A phenylalanine, sitting on a helix beside two aspartates, marks one end of the site on this target, a phenazine biosynthesis A/B family protein from Actinomycetes. The binder is a 92-residue helical minibinder. All structures and changes in binding here are computed, and none has been checked by experiment.

Target: MPFAPEPLAKSVPGRHLIGHFIDWFFDSVPDLCIDSLTVHDTTDPELFVLELNGTATVSQNGKIYANTYCTHMRIRDGRIVLFREYFNPDVVLEAFGHDEIAKGMSSVLAAAGVEVGQ

Starting binder: MSFFNEDFDSLDDLEDAFFKHLDKIYEEAVKKSKNPRQAYAAVLFLMEISTFSLFRKMRKLGADEDDFKAIKEKIKEYRKEVEEKFQQLEAQ

In silico complex, binder last:
């Protein structure tokens, strides 16, 4: 997550953290709506660029979250082997607020345990 | 109401809803995409996002390791069928 807010950007170390982060995210935006999905081919037959909009209501505070995503995705042998998502981190900060993001990151780290080693 | 926003009372109901949701993803991708290659990428992307939501819901329902193993095998089979369908579409 190269454009994640500063706390999230520092915590993209592994699959274990990503799973707990995704759980927190879906808990925060259970009404997530993905729309305007556009898929772009590249000259590499395995590599795709996706553009989409995500909209939801943040359950913690009732604010509207609406962001644009650009995803680089590599498909090999019927599986996604690269998944790199770019989004506007200022939109996340505005919708969630610093306090809710800090709580969310603490919850993710706690759920992941010491093994993740941040 | 989408799969993401829906709550379920049992693992069986959740599983049934998940695969119906994947069928709808497949149908919409084929309908809306410029070509089979782009449709395939859209399906795999949306399957991945949907699978994250599925696993979250399964954890909330108290699913155990055997439940996850069983559903992962069914998802693997579904992904294989999707791949074969898109290979046939590209051959046409």
């Amino acid at each position: 997550m190269p454009f994640a807010p500063e706390p999230l950007a520092k915590s993209v170390p592994g699959r274990h953290l990503i799973g707990h982060f995704i759980d927190w995210f879906f808990d925060s935006v259970p009404d997530l709506c993905i729309d305007s999905l556009t898929v772009h081919d590249t000259t590499d037959p395995e590599l795709f660029v996706l553009e989409l909009n995500g909209t939801a209501t943040v359950s913690q505070n009732g604010k509207i979250y609406a962001n644009t995503y650009c995803t680089h995705m590599r498909i090999r042998d019927g599986r996604i082997v690269l998944f790199r998502e770019y989004f506007n981190p200022d939109v996340v900060l505005e919708a969630f607020g610093h306090d809710e993001i800090a709580k969310g990151m603490s919850s993710v780290l706690a759920a992941a345990g010491v093994e993740v080693g941040q | 109401m989408s799969f993401f926003n829906e709550d379920f009372d049992s693992l069986d109901d959740l599983e049934d809803a998940f695969f119906k949701h994947l069928d709808k993803i497949y149908e919409e991708a084929v309908k809306k995409s410029k070509n089979p290659r782009q449709a395939y990428a859209a399906v795999l992307f949306l399957m991945e996002i949907s699978t994250f939501s599925l696993f979250r819901k399964m954890r909330k329902l108290g699913a155990d390791e055997d439940d996850f193993k069983a559903i992962k095998e069914k998802i693997k089979e579904y992904r294989k069928e999707v791949e074969e369908k898109f290979q046939q579409l590209e051959a046409q």

Each trial makes replacements in the parent, the best binder so far; the residues they contact belong to the target.

## Trial 1

On binder helix 2, Leu46 rests against target Leu37, and Glu48 against Ile80. Does L46V/E48Y cost us anything in binding?

Result: No cost; predicted binding holds, and the parent stays. Tyr48 adds Pro5 and Phe83, while the shorter Val46 only grazes Leu37, so gain and loss may cancel.

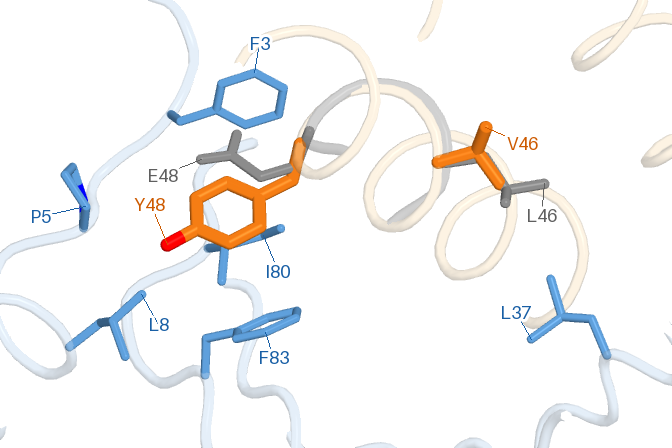
L46V/E48Y, with old side chains gray, new ones orange, and target residues including Pro5, Leu37, Ile80 and Phe83 blue. Only one of the repeated predictions is pictured each time, with dashes for its possible hydrogen bonds; the text follows the consensus of the predictions, so the two can differ.

## Trial 2

Binder loop residue Asn5 touches Asp31; Phe45, on helix 2, nestles among strand residues Leu50, Leu52, Thr71, Met73 and Phe83, plus Leu37. Does N5D/F45L impair binding?

Result: Yes, predicted binding is impaired. Asp5 gains a backbone hydrogen bond with Pro30, but Leu45 keeps only Leu50, Met73 and Phe83, probably underfilling this hydrophobic pocket.

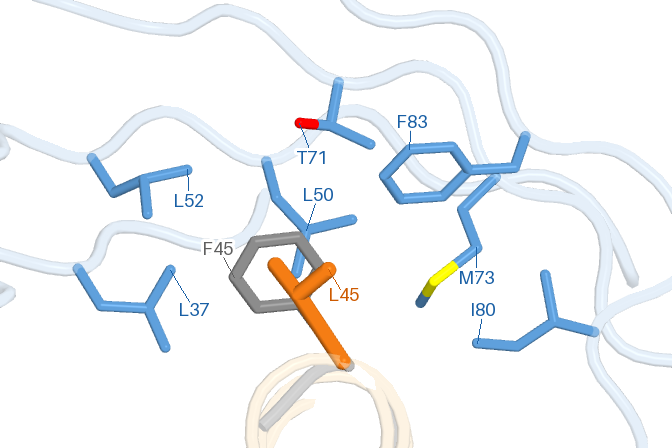
F45L amid target Leu50, Leu52, Met73 and Phe83.

## Trial 3

Binder loop residue Phe4 leans on Phe26; Ala70 and Lys74, on helix 3, make no lasting contact. What verdict would you give F4L/A70E/K74E?

Result: Neutral; predicted binding is flat, and the parent stays. Leu4 leaves Phe26 and skims Pro30 and Leu32, while binder Arg56 gains a salt bridge to Asp23. Phe4's ring seems dispensable.

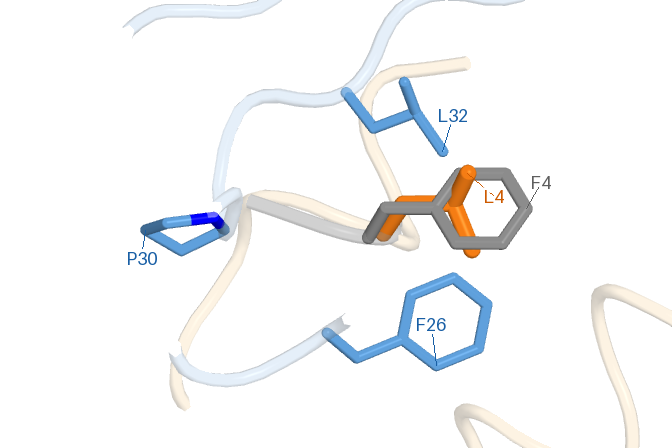
F4L near target Phe26, Pro30 and Leu32.

## Trial 4

Binder Phe4 meets Phe26, Ala42 on helix 2 brushes Leu37 and Val39, and Phe45 occupies the pocket. Does F4Q/A42W/F45V cost any binding?

Result: Yes, a loss is predicted. Trp42 presses on Leu37 and Val39, but Gln4 leaves Phe26 and Val45 loses Leu37, Leu52 and Thr71. Extra bulk nearby apparently cannot compensate for an emptier pocket.

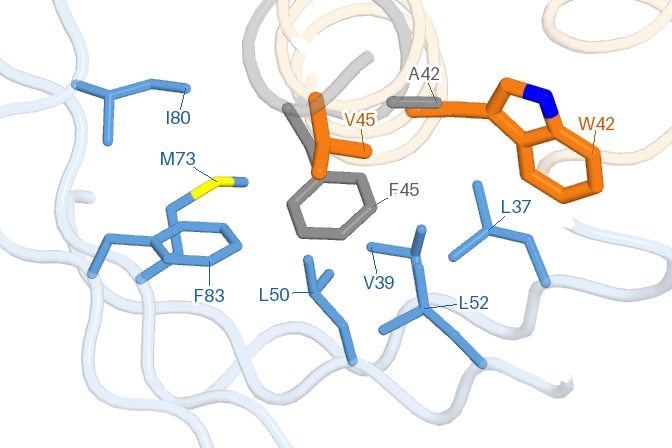
A42W/F45V with target Leu37, Val39, Leu50 and Met73.

## Trial 5

Along binder helix 2, Gln38 hydrogen-bonds to Asp41 and the Val39 backbone, Tyr40 grazes Ile75 and Gly78, and Lys60 pairs with Asp27. Does Q38V/Y40H/K60A impair binding?

Result: Yes, modelled binding weakens. His40 only brushes Gly78, Val38 loses the hydrogen bonds, and Ala60 the salt bridge. Those polar losses are plausible causes, though neither is isolated.

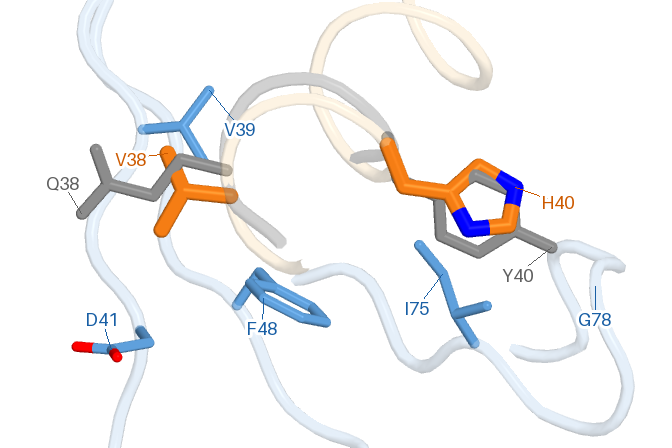
Q38V/Y40H with target Val39, Asp41, Ile75 and Gly78.

## Trial 6

Binder Phe4 lies against Phe26, and Phe45 spans the pocket from Leu37 to Phe83. What verdict would you give F4Y/F45W?

Result: Unfavourable; predicted binding goes down. Tyr4 leaves Phe26, and Trp45 loses Leu37 and Thr71 despite its size, suggesting that the pocket selects for shape.

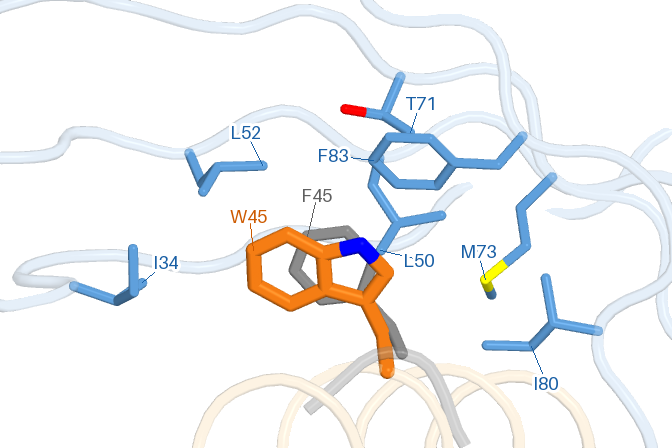
F45W among target Leu50, Leu52, Thr71, Met73 and Phe83.

## Trial 7

Binder loop residue Phe3 has no stable partner, Gln38 hydrogen-bonds to Val39 and Asp41, and Ala42 skims Leu37 and Val39. Does F3E/Q38R/A42R cost us anything?

Result: No, it gains predicted binding and becomes the parent. Arg38 forms a salt bridge with Asp41, Arg42 hydrogen-bonds to the Leu37 backbone, and Glu3 brushes Leu32, Cys33 and Ile34. The long arginines may secure the pocket's polar edge, but individual credit is unclear.

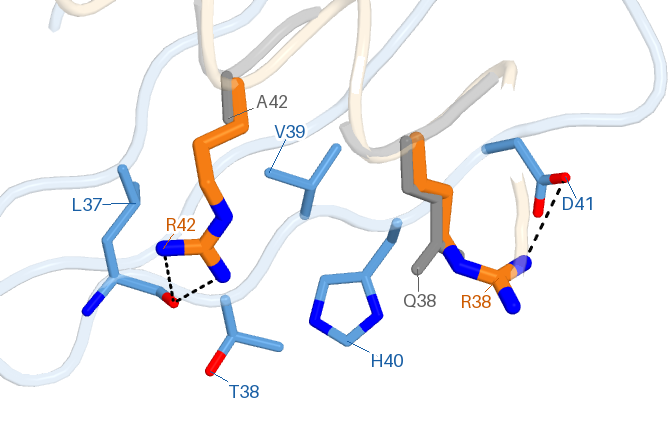
Q38R/A42R beside target Leu37, Val39 and Asp41.

## Trial 8

Binder Tyr40 lightly touches Ile75 and Gly78; Glu83, on helix 3, grazes Asp77 and Gly78. Does Y40H/E83H impair binding?

Result: No, predicted binding improves, and both replacements carry forward. Both histidines settle against Gly78, His83 also against Asp77, and binder Arg56 reaches Pro30. Removing a negative charge beside Asp77 may allow a closer fit.

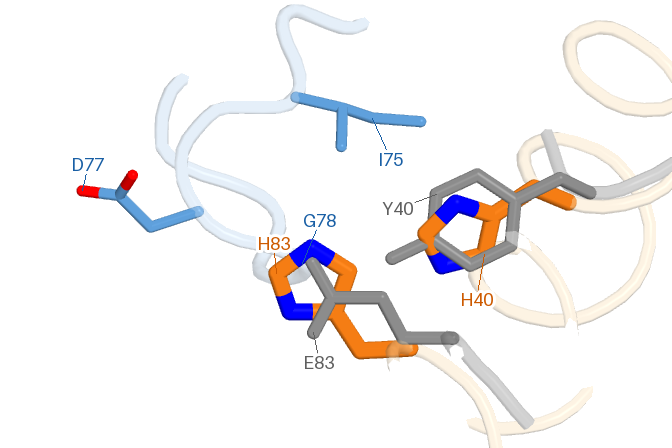
Y40H/E83H near target Ile75, Asp77 and Gly78.

## Trial 9

Binder Asn5 skims the loop from Pro30 to Leu32; Leu44, on helix 2, contacts target Ile75, Arg79 and Ile80. What verdict would you give N5F/L44I?

Result: Unfavourable; computed binding falls. Phe5 finds no steady partner, and Ile44 loses target Arg79. Isoleucine's branching near the backbone may fit less well, though either replacement could be responsible.

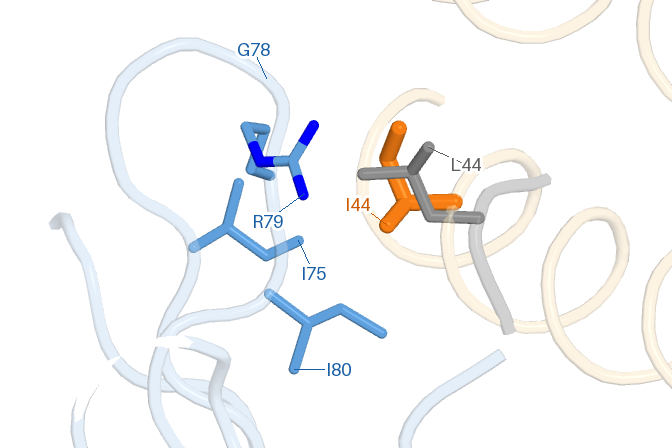
L44I beside target Ile75, Arg79 and Ile80.

## Trial 10

Binder Glu3 now rests on Cys33 and Ile34; on helix 2, Ala41 meets Phe48 and Arg59 pairs with Asp23. Does E3V/A41Y/R59W cost any binding?

Result: Yes, the predicted loss is large. Val3 gains Phe26 and Leu32, Tyr41 adds Ile75, and Trp59 loses the salt bridge. The binder shifts on the target, perhaps because tyrosine needs more room than alanine leaves.

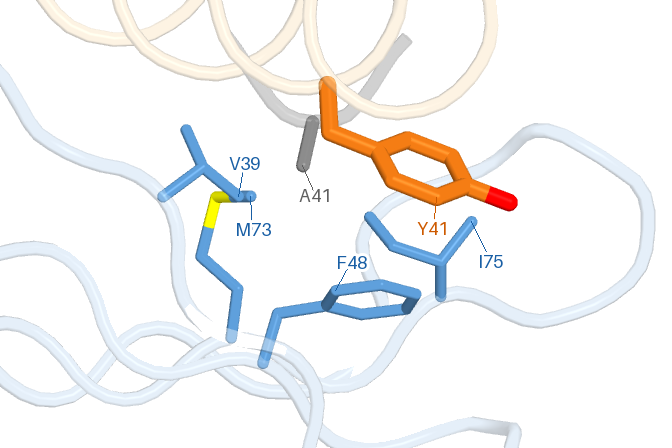
A41Y with target Val39, Phe48, Met73 and Ile75.

## Trial 11

Binder Asn5 brushes the loop around Asp31, and Phe45 fills the hydrophobic pocket. Does N5A/F45I impair binding?

Result: Yes, predicted binding is severely impaired. Ala5 loses touch, and Ile45 retains only Leu50 and Met73. Hydrophobicity without the phenyl ring's reach again seems insufficient.

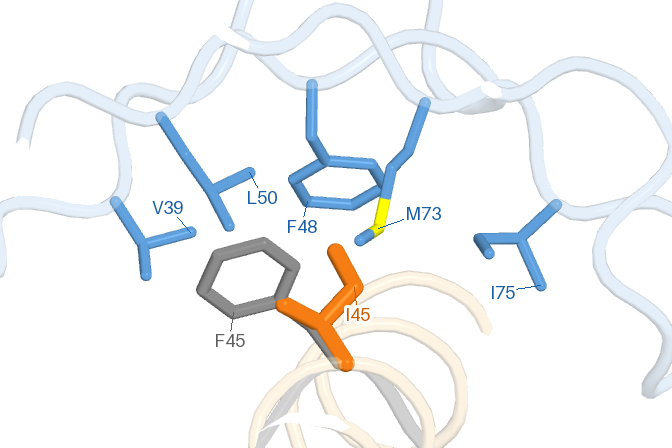
F45I near target Leu50 and Met73, with the old binder overlaid on the new pose.

## Trial 12

Binder Ala41 faces Phe48, while Leu44 lies across target Ile75, Arg79 and Ile80. What verdict would you give A41I/L44Y?

Result: Strongly unfavourable; predicted binding drops sharply. Ile41 adds Val39, Leu50 and Ile75, and Tyr44 hydrogen-bonds to the Gly78 backbone. Yet binder helix 3 loses target Asp77 and Arg79, so the added bulk may wedge the surfaces apart.

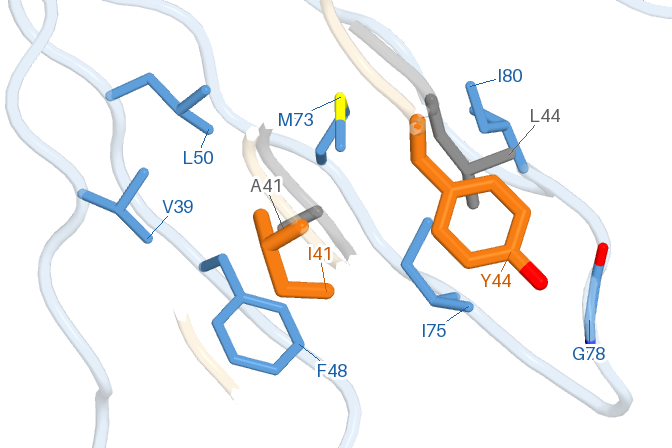
A41I/L44Y against target Phe48, Ile75, Gly78 and Ile80.

## Trial 13

Binder Glu3 contacts Cys33 and Ile34, and Arg42 hydrogen-bonds to the Leu37 backbone. Does E3N/R42E cost us anything?

Result: No cost; modelled binding holds, and the parent stays. Glu42 still touches Leu37 without the hydrogen bond, while Asn3 makes one to the Leu32 backbone. Arg42's bond seems either minor or offset.

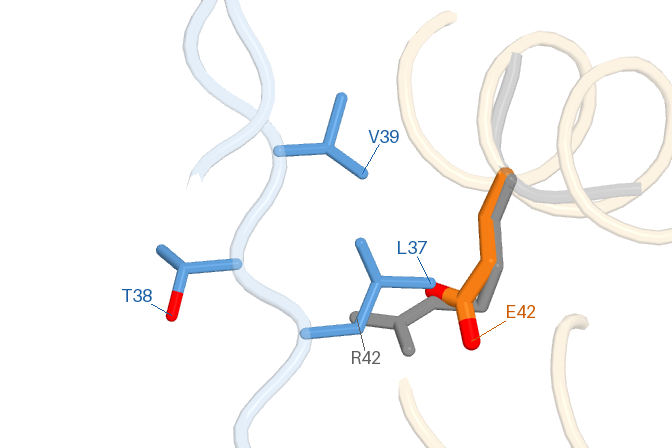
R42E beside target Leu37, Thr38 and Val39.

## Trial 14

Binder Arg38 lies on Val39 and pairs with Asp41; Glu48 now only grazes Ile80. Does R38L/E48Q impair binding?

Result: No; predicted binding is left intact, and the parent is kept. Gln48 skims Ile80 and Phe83. Leu38 still touches Val39 and Asp41 and adds Phe48, so hydrophobic packing may substitute for the salt bridge.

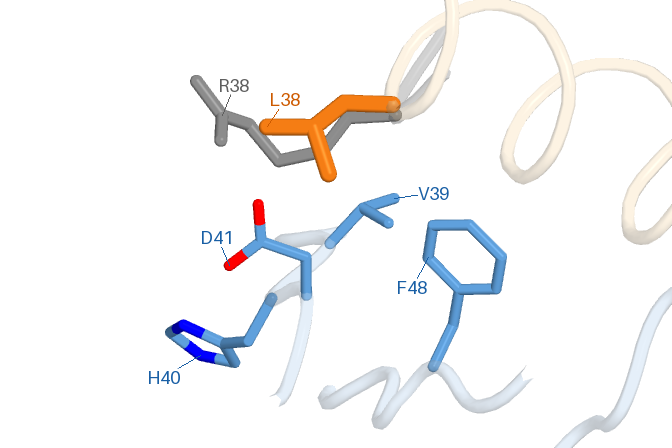
R38L with target Val39, Asp41 and Phe48.

## Trial 15

The binder's N-terminal Met1 brushes Cys33, Ile34 and Asp35, Ala41 meets Phe48, and Leu44 contacts target Ile75, Arg79 and Ile80. What verdict would you give M1K/A41V/L44K?

Result: Unfavourable; predicted binding falls steeply. Lys1 grazes Ile34, Val41 adds Val39, Leu50 and Ile75, and Lys44 hydrogen-bonds to Gly78 but abandons target Arg79 and Ile80. Binder helix 3 again loses contacts. Crowding at 41, a charge on a hydrophobic surface, or both may be responsible.

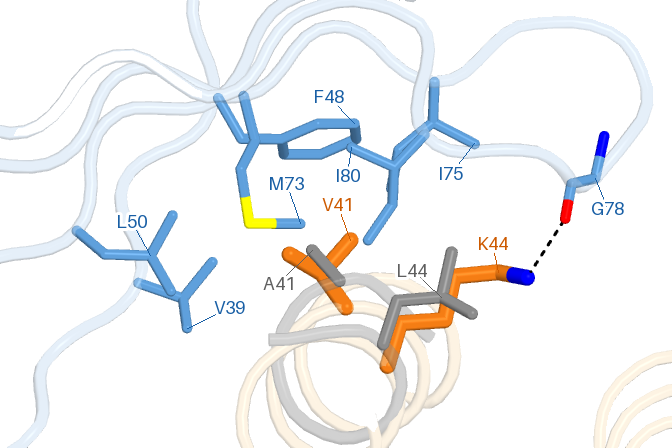
A41V/L44K near target Phe48, Ile75, Gly78 and Ile80.

## Trial 16

On binder helix 2, Ser53 has no lasting contact in this parent, and Arg59 pairs with Asp23. Does S53K/R59E cost any binding?

Result: No, it gains predicted binding and becomes the parent. Lys53 lies along Phe26 and Leu32 and hydrogen-bonds to the Leu32 backbone, a setting that probably suits its greasy stem and polar tip. Glu59 releases Asp23, but binder Arg56 takes over that salt bridge.

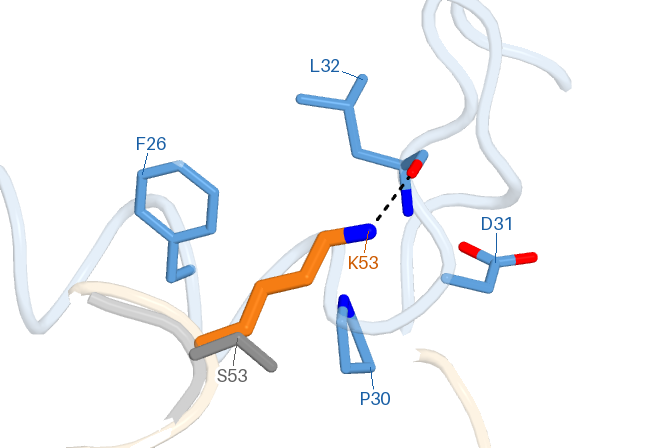
S53K beside target Phe26, Pro30, Asp31 and Leu32.

## What the target wants

The best design comes from trial 16. It carries F3E/Q38R/Y40H/A42R/S53K/R59E/E83H and is predicted to bind far better than the start, with a confidently modelled interface.

Final binder: MSEFNEDFDSLDDLEDAFFKHLDKIYEEAVKKSKNPRRAHARVLFLMEISTFKLFRKMEKLGADEDDFKAIKEKIKEYRKEVHEKFQQLEAQ

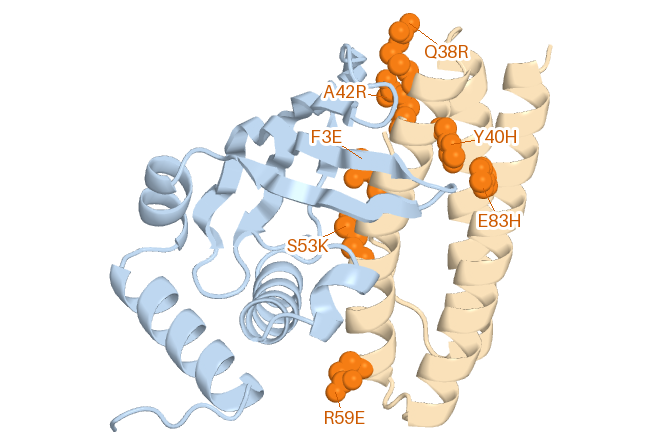
The final complex, with the target pale blue, the binder pale orange, and side chains changed from the start as orange spheres.

The predictions favor a closely fitted hydrophobic core on binder helix 2: Phe45 in the pocket, small Ala41 against target Phe48, and Leu44 across target Ile75 and Ile80. Every trial altering these fares worse, although each includes other replacements. The models thus discourage reshaping position 45, enlarging 41 or replacing Leu44, even when new contacts appear.

Around that core, they favor long side chains with polar tips: binder Lys53 against target Phe26 and Leu32, and binder Arg56 at target Asp23 and Asp27. Histidines at binder positions 40 and 83, introduced together, suit the target loop at Asp77 and Gly78. Binder position 38 accepts arginine or leucine, while 3, 4, 42 and 48 appear more forgiving.